A surface studded with carboxylates holds water tightly, and any binder that covers it must make up for the water it displaces. This site on an AcrR family transcriptional regulator from Actinomycetes poses that problem, mixing aspartates and glutamates with nonpolar residues across helices and loops.

The target sequence is: MAPRKQQEIFDATLALLARRGYESLTIEGVAELSGVNKTTIYRWWPSKPALLAAALMEADALAFDPPDTGTLRGDLEALVEGVIALLTSPPSSDIAVAALGAAVHHPELNIGAFFADRFAREQEIFERARSRGEPAATADPLMVLDLLAGAVWVRAIFRGLPVEAGFARRAVSAVLDGVAGEEGADSEEGAGEEGAGGGEGAGGEARMGSEEGVGSGGEG

The starting binder, a nanobody, is: QVQLQESGGGLVQPGGSLRLSCAASGSIYRIITSGWYRQTPGNQRELVATININDVPTYADSLKGRFTISRENAENTVYLQMNSLKPEDTAIYYCKYRIRLLSGEVENYWGQGTQVTVSS

The predicted pose of the binder on its target:
């Protein structure tokens, strides 16, 4: 099949997902909107979940190109700006919300595969930073990316608040300075009571959506 | 297979404006992303702005409000309007395209760079 025909099918799939939601999405509707015979569509993707999974992975409308700014900090800031745009700018925000809503109720969509693919591509950012000898490049990439993407999801979607100018820079600073501090160790107990700080039950566990709603990656 | 034509740079006084353009031609099926990066001597390239297939722009946070990215689909051309220019904006500005080729492959293309100089 010509690559252009696949993209026409994927465009139609995502448009219908955004307009009608997952339950009303049909391969017949995709065939009608894309102008591609439904028998051809069924031959490549034998079910609605299979078609949607392919569209999410391979559609040009959701294409991912890891930034290359020359520093880990710059690359992560650009990534966070991309997640903000994905979640707050139509039509991608409509697609993202509909896909995640569908994934909550339809595990056969395996939206985890989408996030695993994105995470695999994001590794080159950390590989380049390690090659440059950057100190923060020793951080766990998954933890860094989860914290950054999670911050955007919580702010924009769960709280419904604006993502104000400077959010990306502040989030990246908070995460990178935090992980760097873990290795230095001398400054973590400079505050008063070391036992009290370590014992409070609120130890940063407040990522309520990480297990149920959005998967582990959260970045987008 | 794809050629980029950059223009619009030059020398400008502080507070002035410039408009950069970058036209893509060749074996293009679809432009996925286009945008601008800049580089000063001794430093790494930094993001300026991108615009995606859905016409959604993303800006480097430090440049928000002064620079505007746009594109013209009929001409496969991306523009960067730079207002209120400061000496710190002096750099080589590179356009970047991410393109699905007629062959079906997705490739990145960088322009040769356009000097922008803001004299103090």
């Amino acid at each position: 099949m010509a690559p252009r025909k696949q993209q026409e099918i994927f465009d139609a799939t995502l448009a219908l997902l955004a307009r009608r939601g997952y339950e009303s999405l049909t391969i017949e509707g995709v065939a009608e909107l894309s102008g591609v015979n439904k028998t051809t569509i069924y031959r490549w993707w034998p079910s609605k979940p299979a078609l949607l999974a392919a569209a999410l992975m391979e559609a040009d409308a959701l294409a991912f190109d890891p930034p290359d700014t020359g520093t880990l900090r710059g690359d992560l800031e650009a990534l966070v700006e991309g997640v903000i745009a994905l979640l707050t700018s139509p039509p991608s925000s409509d697609i993202a919300v509909a896909a995640l809503g569908a994934a909550v109720h339809h595990p056969e969509l395996n939206i985890g595969a989408f996030f695993a693919d994105r995470f695999a591509r994001e590794q080159e950012i950390f590989e380049r930073a390690r090659s440059r000898g950057e100190p923060a490049a020793t951080a766990d990439p998954l933890m860094v990316l989860d914290l950054l993407a999670g911050a955007v999801w919580v702010r924009a979607i769960f709280r419904g608040l604006p993502v104000e100018a400077g959010f990306a820079r502040r989030a990246v600073s908070a995460v990178l300075d935090g992980v760097a501090g873990e290795e230095g160790a001398d400054s973590e107990e400079g505050a008063g009571e070391e036992g009290a700080g370590g014992g409070e039950g609120a130890g940063g566990e407040a990522r309520m959506g990480s297990e149920e709603g959005v998967g582990s990656g959260g970045e987008g | 297979q794809v050629q980029l034509q950059e223009s619009g740079g030059g020398l400008v006084q502080p507070g002035g404006s410039l408009r950069l353009s970058c036209a893509a031609s060749g074996s293009i099926y679809r432009i996925i992303t286009s945008g601008w990066y800049r580089q000063t001597p001794g430093n790494q390239r930094e993001l300026v702005a991108t615009i995606n297939i859905n016409d959604v722009p993303t800006y480097a946070d430090s440049l928000k409000g002064r620079f505007t990215i746009s594109r013209e689909n009929a001409e496969n051309t991306v523009y960067l309007q730079m207002n209120s220019l400061k000496p710190e904006d002096t750099a080589i500005y590179y356009c970047k395209y991410r393109i699905r080729l007629l062959s079906g492959e997705v490739e990145n293309y960088w322009g040769q760079g356009t000097q922008v100089t803001v004299s103090s």

Residues are numbered sequentially along each chain, not by an antibody scheme. Every structure and outcome here is computed, and none is measured.

## Variant 1

Problem: The binder's Tyr59, in CDR2, only grazes the target's Glu81. How would Tyr59Phe change predicted engagement with the target?

Solution: It strengthens predicted engagement and becomes the running best. The binder shifts, so that Phe59 brushes the target's Thr69 and the binder's Leu47 settles against that same threonine. The benefit of removing the hydroxyl may come from this repositioning.

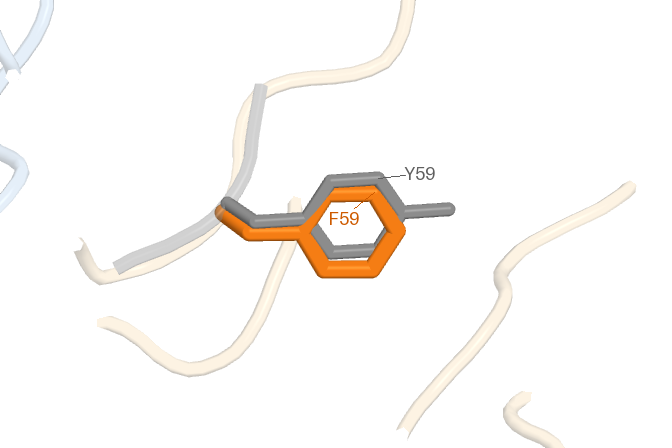
Tyr59Phe is shown with the old binder laid onto the new pose, old side chain gray and new orange; target residues, blue elsewhere, are too distant to draw. Dashes in these pictures mark polar contacts in a single prediction; a bond that most other predictions lack is treated as absent in the text.

## Variant 2

Problem: The binder's Arg30, in CDR1, forms salt bridges with the target's Asp11 and Asp60, while Leu102 in CDR3 skims the target's Arg4. With Arg30Val/Leu102Phe, is modelled binding tightened or loosened?

Solution: Greatly loosened, by the look of the prediction, which finds no reliable pose. Valine cannot replace the salt bridges, a likely cause, though this pair does not separate the two substitutions.

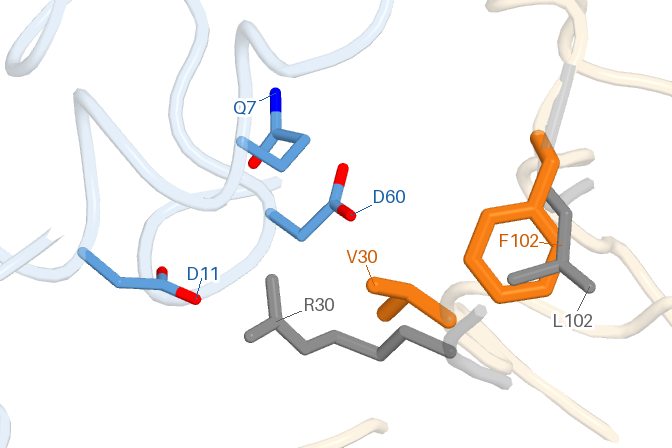
Arg30Val/Leu102Phe is laid onto the earlier pose beside the target's Gln7, Asp11 and Asp60.

## Variant 3

Problem: The running best still has Arg30 bridging the target's Asp11 and Asp60. Would Arg30Phe alone be predicted to mature affinity?

Solution: No, predicted affinity erodes sharply, and no convincing complex emerges. Replacing Arg30 is enough to do the damage, probably because a phenyl ring offers the carboxylates neither charge nor hydrogen bonds.

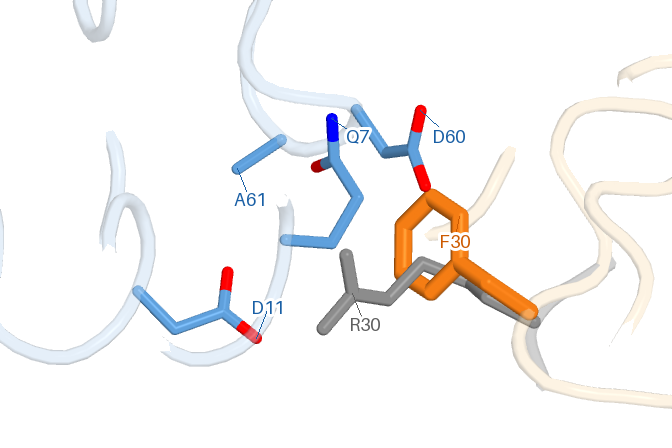
Arg30Phe is laid onto the earlier pose beside the target's Gln7, Asp11, Asp60 and Ala61.

## Variant 4

Problem: The binder's Arg100, in CDR3, lies against the target's Gln7 and forms a salt bridge with its Asp60. Can Arg100Tyr be ordered with binding expected to hold?

Solution: No, binding is expected to drop steeply, and the binder cannot be placed with confidence. Tyrosine can donate a hydrogen bond, but presumably cannot stand in for a positive charge beside the target's Asp60.

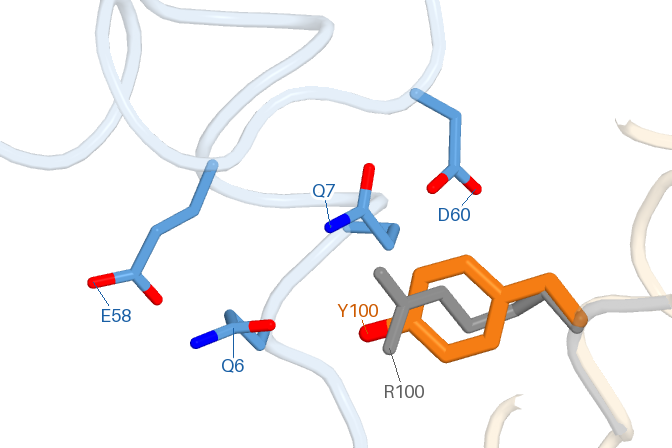
Arg100Tyr is laid onto the earlier pose beside the target's Gln6, Gln7, Glu58 and Asp60.

## Variant 5

Problem: The target's Asp65 takes a hydrogen bond from the binder's Thr33 in CDR1 and a salt bridge from Arg98 in CDR3. Is it true that Thr33Ser/Arg98Lys would leave predicted binding unaffected?

Solution: No, predicted binding rises, and both substitutions are carried forward. Ser33 has no lasting target contact, while Lys98 preserves the salt bridge. These contacts do not explain the gain.

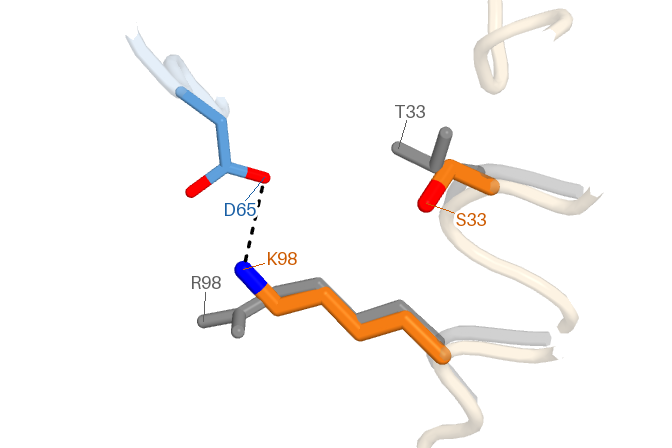
Thr33Ser/Arg98Lys is shown with the target's Asp65.

## Variant 6

Problem: The binder's Leu102 makes only glancing contact with the target's Arg4. How would Leu102Lys change modelled engagement?

Solution: It strengthens modelled engagement and joins the running best. Lys102 finds no steady partner, but the pose moves. The binder's Tyr29 leaves the target's Arg4 to rest on its Glu8 and hydrogen-bond with its Asp11. The binder's Asn54 gains a hydrogen bond to the target's Ser92, while framework Asp61 leaves the target's Gly74. The rearrangement may account for the gain, perhaps helped by extra positive charge near an acidic surface.

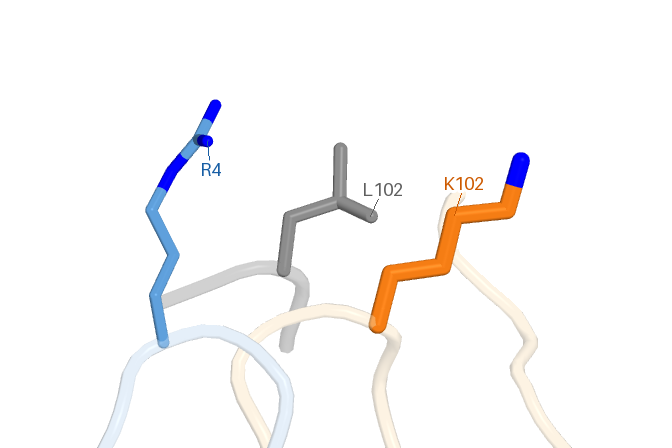
Leu102Lys is shown with the target's Arg4.

## Variant 7

Problem: The binder's Thr58, in CDR2, lightly touches the target's Pro67, Thr69 and Ala78. With Thr58Gly, is computed binding tightened or loosened?

Solution: Much loosened, according to the prediction. Gly58 makes no steady contact, and the shifted binder loses the bonds from its Asn54 to the target's Ser92 and from its Arg100 to the target's Glu58. Threonine's branched side chain may brace a local shape that flexible glycine cannot hold.

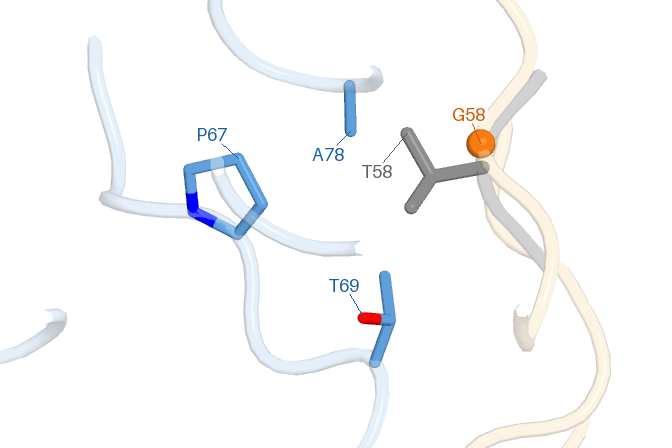
Thr58Gly is shown with the target's Pro67, Thr69 and Ala78.

## Variant 8

Problem: The binder's Arg100 now pairs with both Glu58 and Asp60 of the target, while Asn108 in CDR3 has no steady contact. Would Arg100Leu/Asn108Asp count as affinity-maturing in the model?

Solution: No, it severely erodes predicted affinity and leaves no dependable pose. Leucine removes a cation and aspartate adds an anion, so either could be unwelcome at this acidic site. The earlier result with Arg100Tyr makes position 100 the stronger suspect.

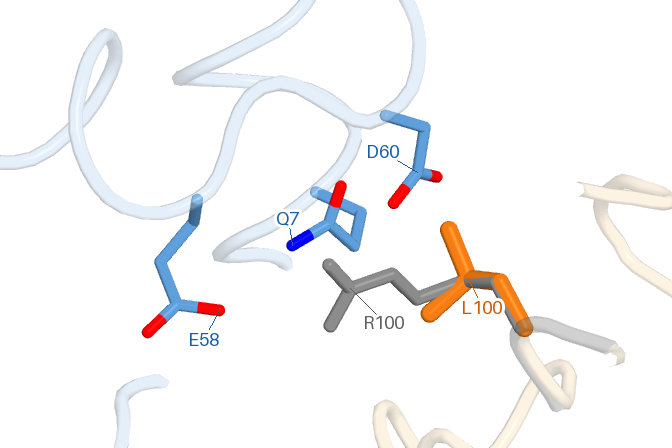
Arg100Leu is laid onto the earlier pose beside the target's Gln7, Glu58 and Asp60.

## Variant 9

Problem: Besides making its salt bridges, the binder's Arg30 rests against the target's Asp60. Can Arg30Leu be ordered with binding expected to hold?

Solution: No, predicted binding falls heavily, again without a trustworthy pose. Leucine can mimic arginine's hydrocarbon stem, so the charged, hydrogen-bonding tip appears to be what matters.

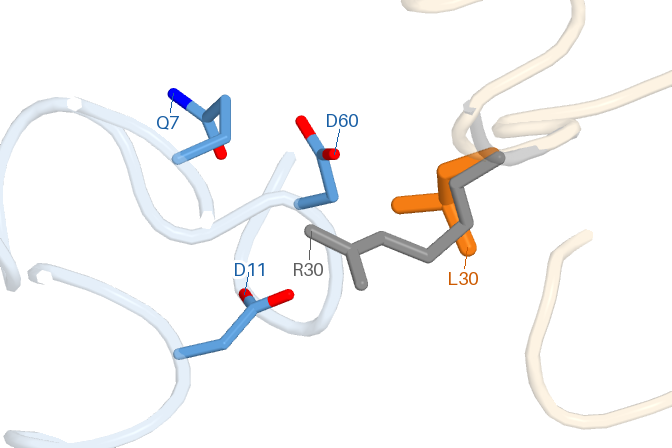
Arg30Leu is laid onto the earlier pose beside the target's Gln7, Asp11 and Asp60.

## Variant 10

Problem: The binder's Asn54, in CDR2, hydrogen-bonds to the target's Ser92. Is it true that Asn54Phe would leave modelled binding unaffected?

Solution: No, modelled binding drops a long way. Phe54 nestles against the target's Leu62, Ala85, Leu86 and Ser92, but the binder moves. Its Arg100 loses the target's Glu58, and its Lys98 no longer lies against the target's Asp65. The new nonpolar contact seems to cost more elsewhere than it earns.

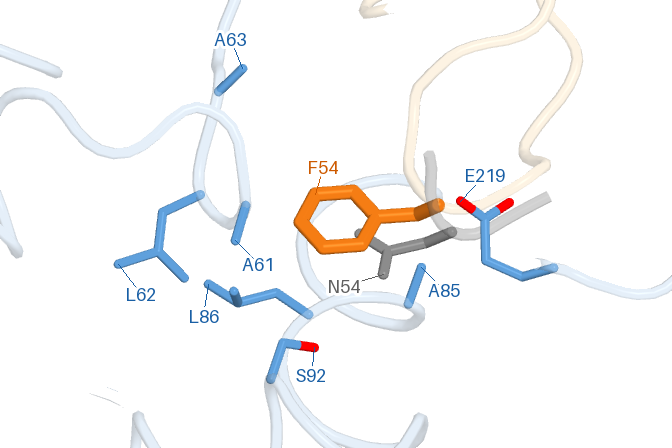
Asn54Phe is shown with target residues including Leu62, Ala85, Leu86 and Ser92.

## Variant 11

Problem: The binder's Ile32, in CDR1, leans on the target's Asp60, and Asn54 in CDR2 still bonds to the target's Ser92. How would Ile32Arg/Asn54His change predicted engagement?

Solution: It strengthens predicted engagement, and the pair enters the running best. Arg32 lies along the target's Asp60 and Ala63 and forms salt bridges with its Asp60 and Asp65. His54 meets the target's Ala61, Ala85 and Leu86, and hydrogen-bonds to the backbone of that Ala61, which phenylalanine cannot do. Both changes look chemically suitable, but neither is tested alone, so neither can take the credit.

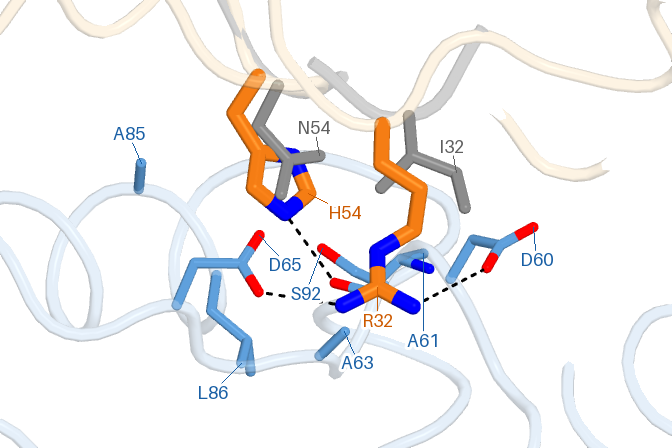
Ile32Arg/Asn54His is shown with the target's Asp60, Ala61, Ala63, Asp65, Ala85, Leu86 and Ser92.

## Variant 12

Problem: In the binder's CDR2, Ile53 sits against the target's Asp60, and Thr58 now sits against the target's Ala78. With Ile53Leu/Thr58Gln, is predicted binding tightened or loosened?

Solution: Loosened, going by the model. Leu53 makes only faint contact, while Gln58 reaches the target's Pro67, Thr69 and Asp68 backbone. The binder shifts, bringing its Val56 onto the target's Gly82 but costing its His54 and Lys98 some packing. Losing branching near the backbone at either substituted position may unsettle CDR2.

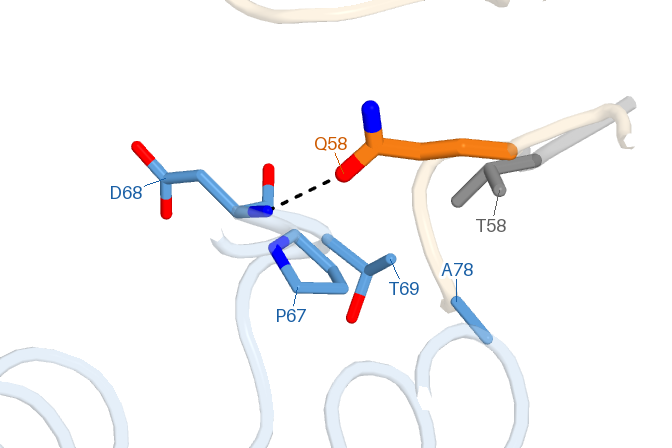
Thr58Gln is shown with the target's Pro67, Asp68, Thr69 and Ala78.

## Variant 13

Problem: The binder's Arg32 bridges the target's Asp60 and Asp65, and the binder's Arg100 bridges the target's Glu58 and Asp60. Would Arg32Val/Arg100Lys be predicted to mature affinity?

Solution: No, computed affinity erodes greatly. Val32 still touches the target's Asp60 but forms no salt bridge. Lys100 keeps the bridge to that aspartate and hydrogen-bonds to the target's Gln7, yet loses the bridge to its Glu58. The pose also shifts, parting the binder's Tyr29 from the target's Glu8. A thinner charge network is the likely cause, with each substitution's share unknown.

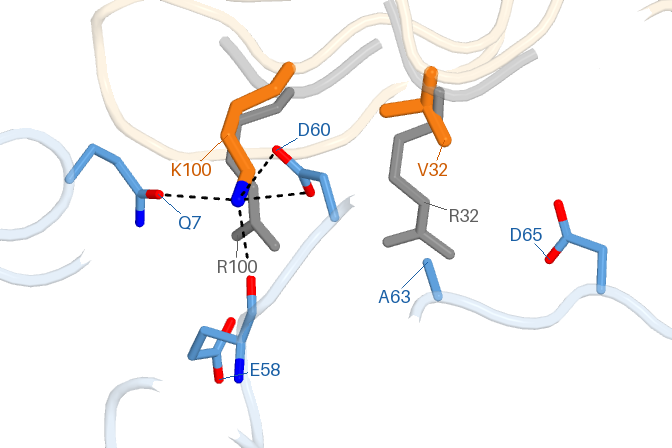
Arg32Val/Arg100Lys is shown with the target's Gln7, Glu58, Asp60, Ala63 and Asp65.

## Variant 14

Problem: The binder's Tyr29 lies across the target's Gln7, Glu8 and Asp11, hydrogen-bonding to the last, while Arg32 in CDR1 holds the target's Asp60 and Asp65. Can Tyr29Phe/Arg32Ser be ordered with binding expected to hold?

Solution: No, binding is predicted to fall sharply, and no credible pose remains. Phenylalanine lacks the hydroxyl and serine lacks the charge and reach, so either loss could contribute.

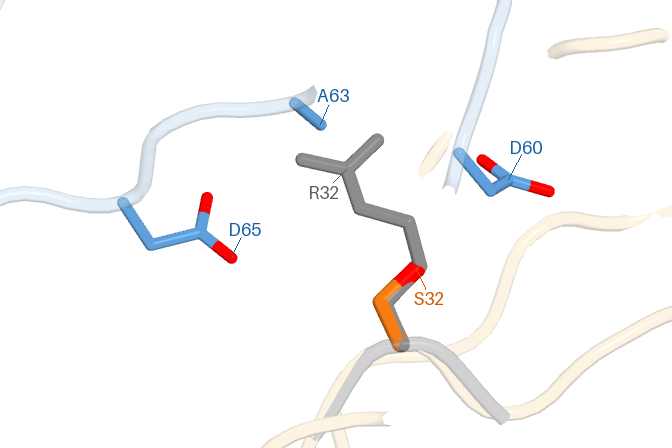
Arg32Ser is laid onto the earlier pose beside the target's Asp60, Ala63 and Asp65.

## Variant 15

Problem: The binder's Lys98 lies against the target's Asp65 and forms a salt bridge with it. Is it true that Lys98Arg would leave predicted binding unaffected?

Solution: Yes, predicted binding is essentially unaffected, and the running best keeps lysine. Arg98 makes the same salt bridge, suggesting that either cation serves here.

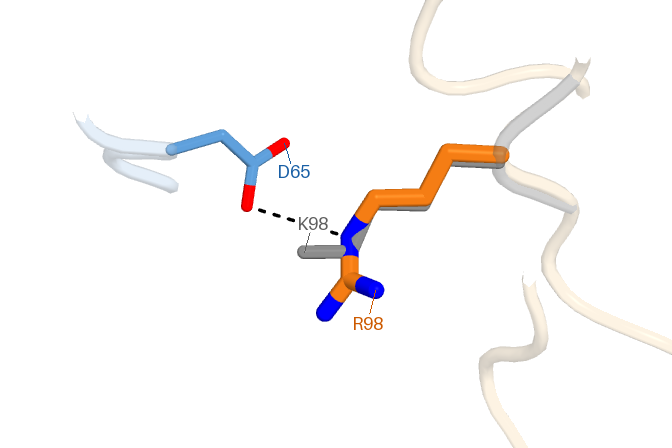
Lys98Arg is shown with the target's Asp65.

## Variant 16

Problem: The binder's Thr58 and Lys98 contact the target's Ala78 and Asp65, respectively. How would Thr58Ser/Lys98Ser change modelled engagement?

Solution: It weakens modelled engagement. Ser58 only skims the target, Ser98 has no steady partner, and the binder's Arg32 also loses its bridge to the target's Asp65. Losing both bridges to that carboxylate plausibly hurts, although threonine's missing methyl group may matter too.

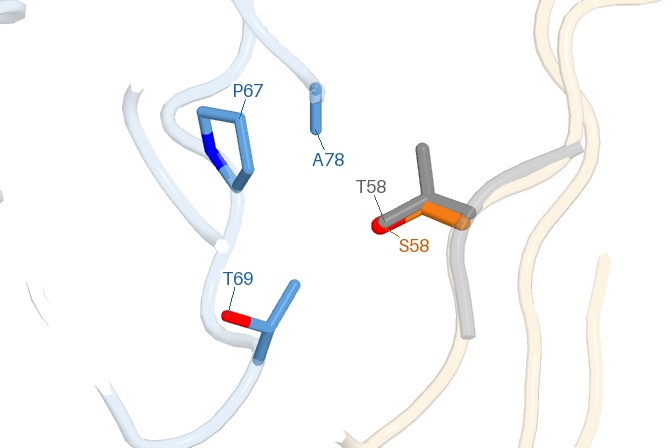
Thr58Ser is shown with the target's Pro67, Thr69 and Ala78.

## Variant 17

Problem: The binder's Ile53 and Thr58 rest on the target's Asp60 and Ala78, respectively. With Ile53Val/Thr58Trp, is computed binding tightened or loosened?

Solution: Greatly loosened, by the look of the model. Val53 scarcely reaches the target's Asp60, while Trp58 covers the target's Pro67, Thr69 and Ala78. The shifted binder gains framework contacts, including a salt bridge from its Asp61 to the target's Arg169, but His54 in CDR2 loses its nonpolar packing. The bulky indole may lever CDR2 out of place, though the shorter valine could share the blame.

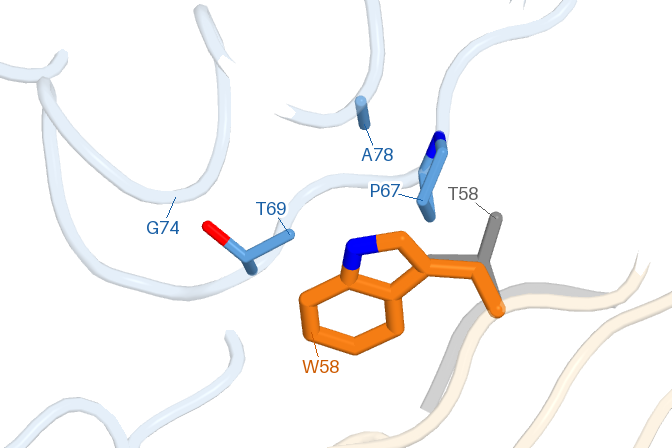
Thr58Trp is shown with the old binder laid onto the new pose, beside the target's Pro67, Thr69, Gly74 and Ala78.

## Variant 18

Problem: The binder's Arg30 still forms salt bridges with the target's Asp11 and Asp60. Is it true that Arg30His would leave predicted binding unaffected?

Solution: No, predicted binding drops. His30 hydrogen-bonds to both aspartates, but the pose shifts and the binder's His54 loses its packing against the target's Ala61, Ala85 and Leu86. Shorter and mostly neutral, histidine seems to replace only part of what arginine supplies.

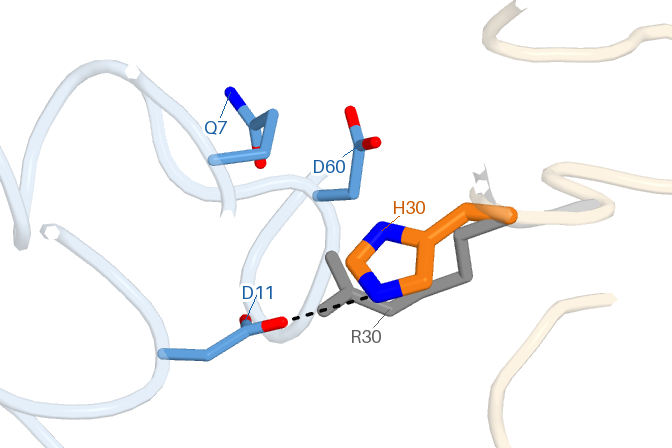
Arg30His is shown with the target's Gln7, Asp11 and Asp60.

## What the target wants

The best design overall is variant 11, which carries Ile32Arg/Thr33Ser/Asn54His/Tyr59Phe/Arg98Lys/Leu102Lys. It is predicted to bind far better than the start, with a confidently modelled interface.

Its sequence is: QVQLQESGGGLVQPGGSLRLSCAASGSIYRIRSSGWYRQTPGNQRELVATINIHDVPTFADSLKGRFTISRENAENTVYLQMNSLKPEDTAIYYCKYKIRLKSGEVENYWGQGTQVTVSS

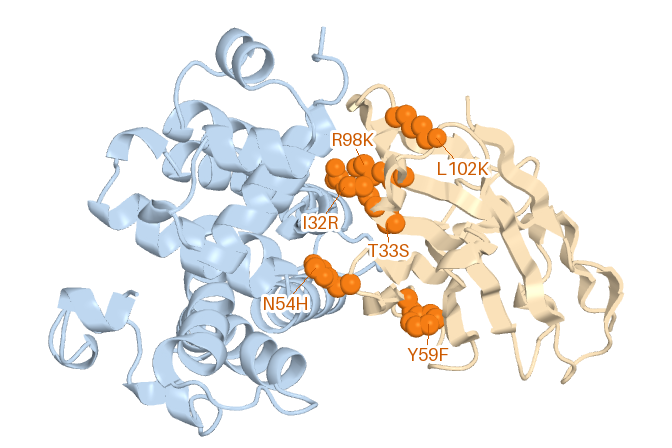
The final complex is shown with the target pale blue, the binder pale orange and the side chains that differ from the start as orange spheres.

Above all, the predictions favor long, positively charged side chains facing the target's Asp11, Glu58, Asp60 and Asp65. The binder's Arg30, Arg32 and Arg100 converge on the target's Asp60, and each also reaches another of these carboxylates. The evidence is most direct for Arg30 and Arg100, since position 32 changes only alongside other substitutions. Binder position 98 accepts lysine or arginine.

Around this core, the favored binder has Tyr29 hydrogen-bonding to the target's Asp11, a polar ring at position 54 against the target's Ala61, Ala85 and Leu86, and the branched Ile53 and Thr58 in CDR2. Its Phe59 and Lys102 appear to help indirectly.

The predictions argue against uncharged replacements for the binder's interface arginines, phenylalanine at position 54 and glycine at position 58. Larger residues at 58 also fare poorly, though only tested in pairs. New contacts seem a poor trade when they displace the salt bridges or the packing of the binder's His54.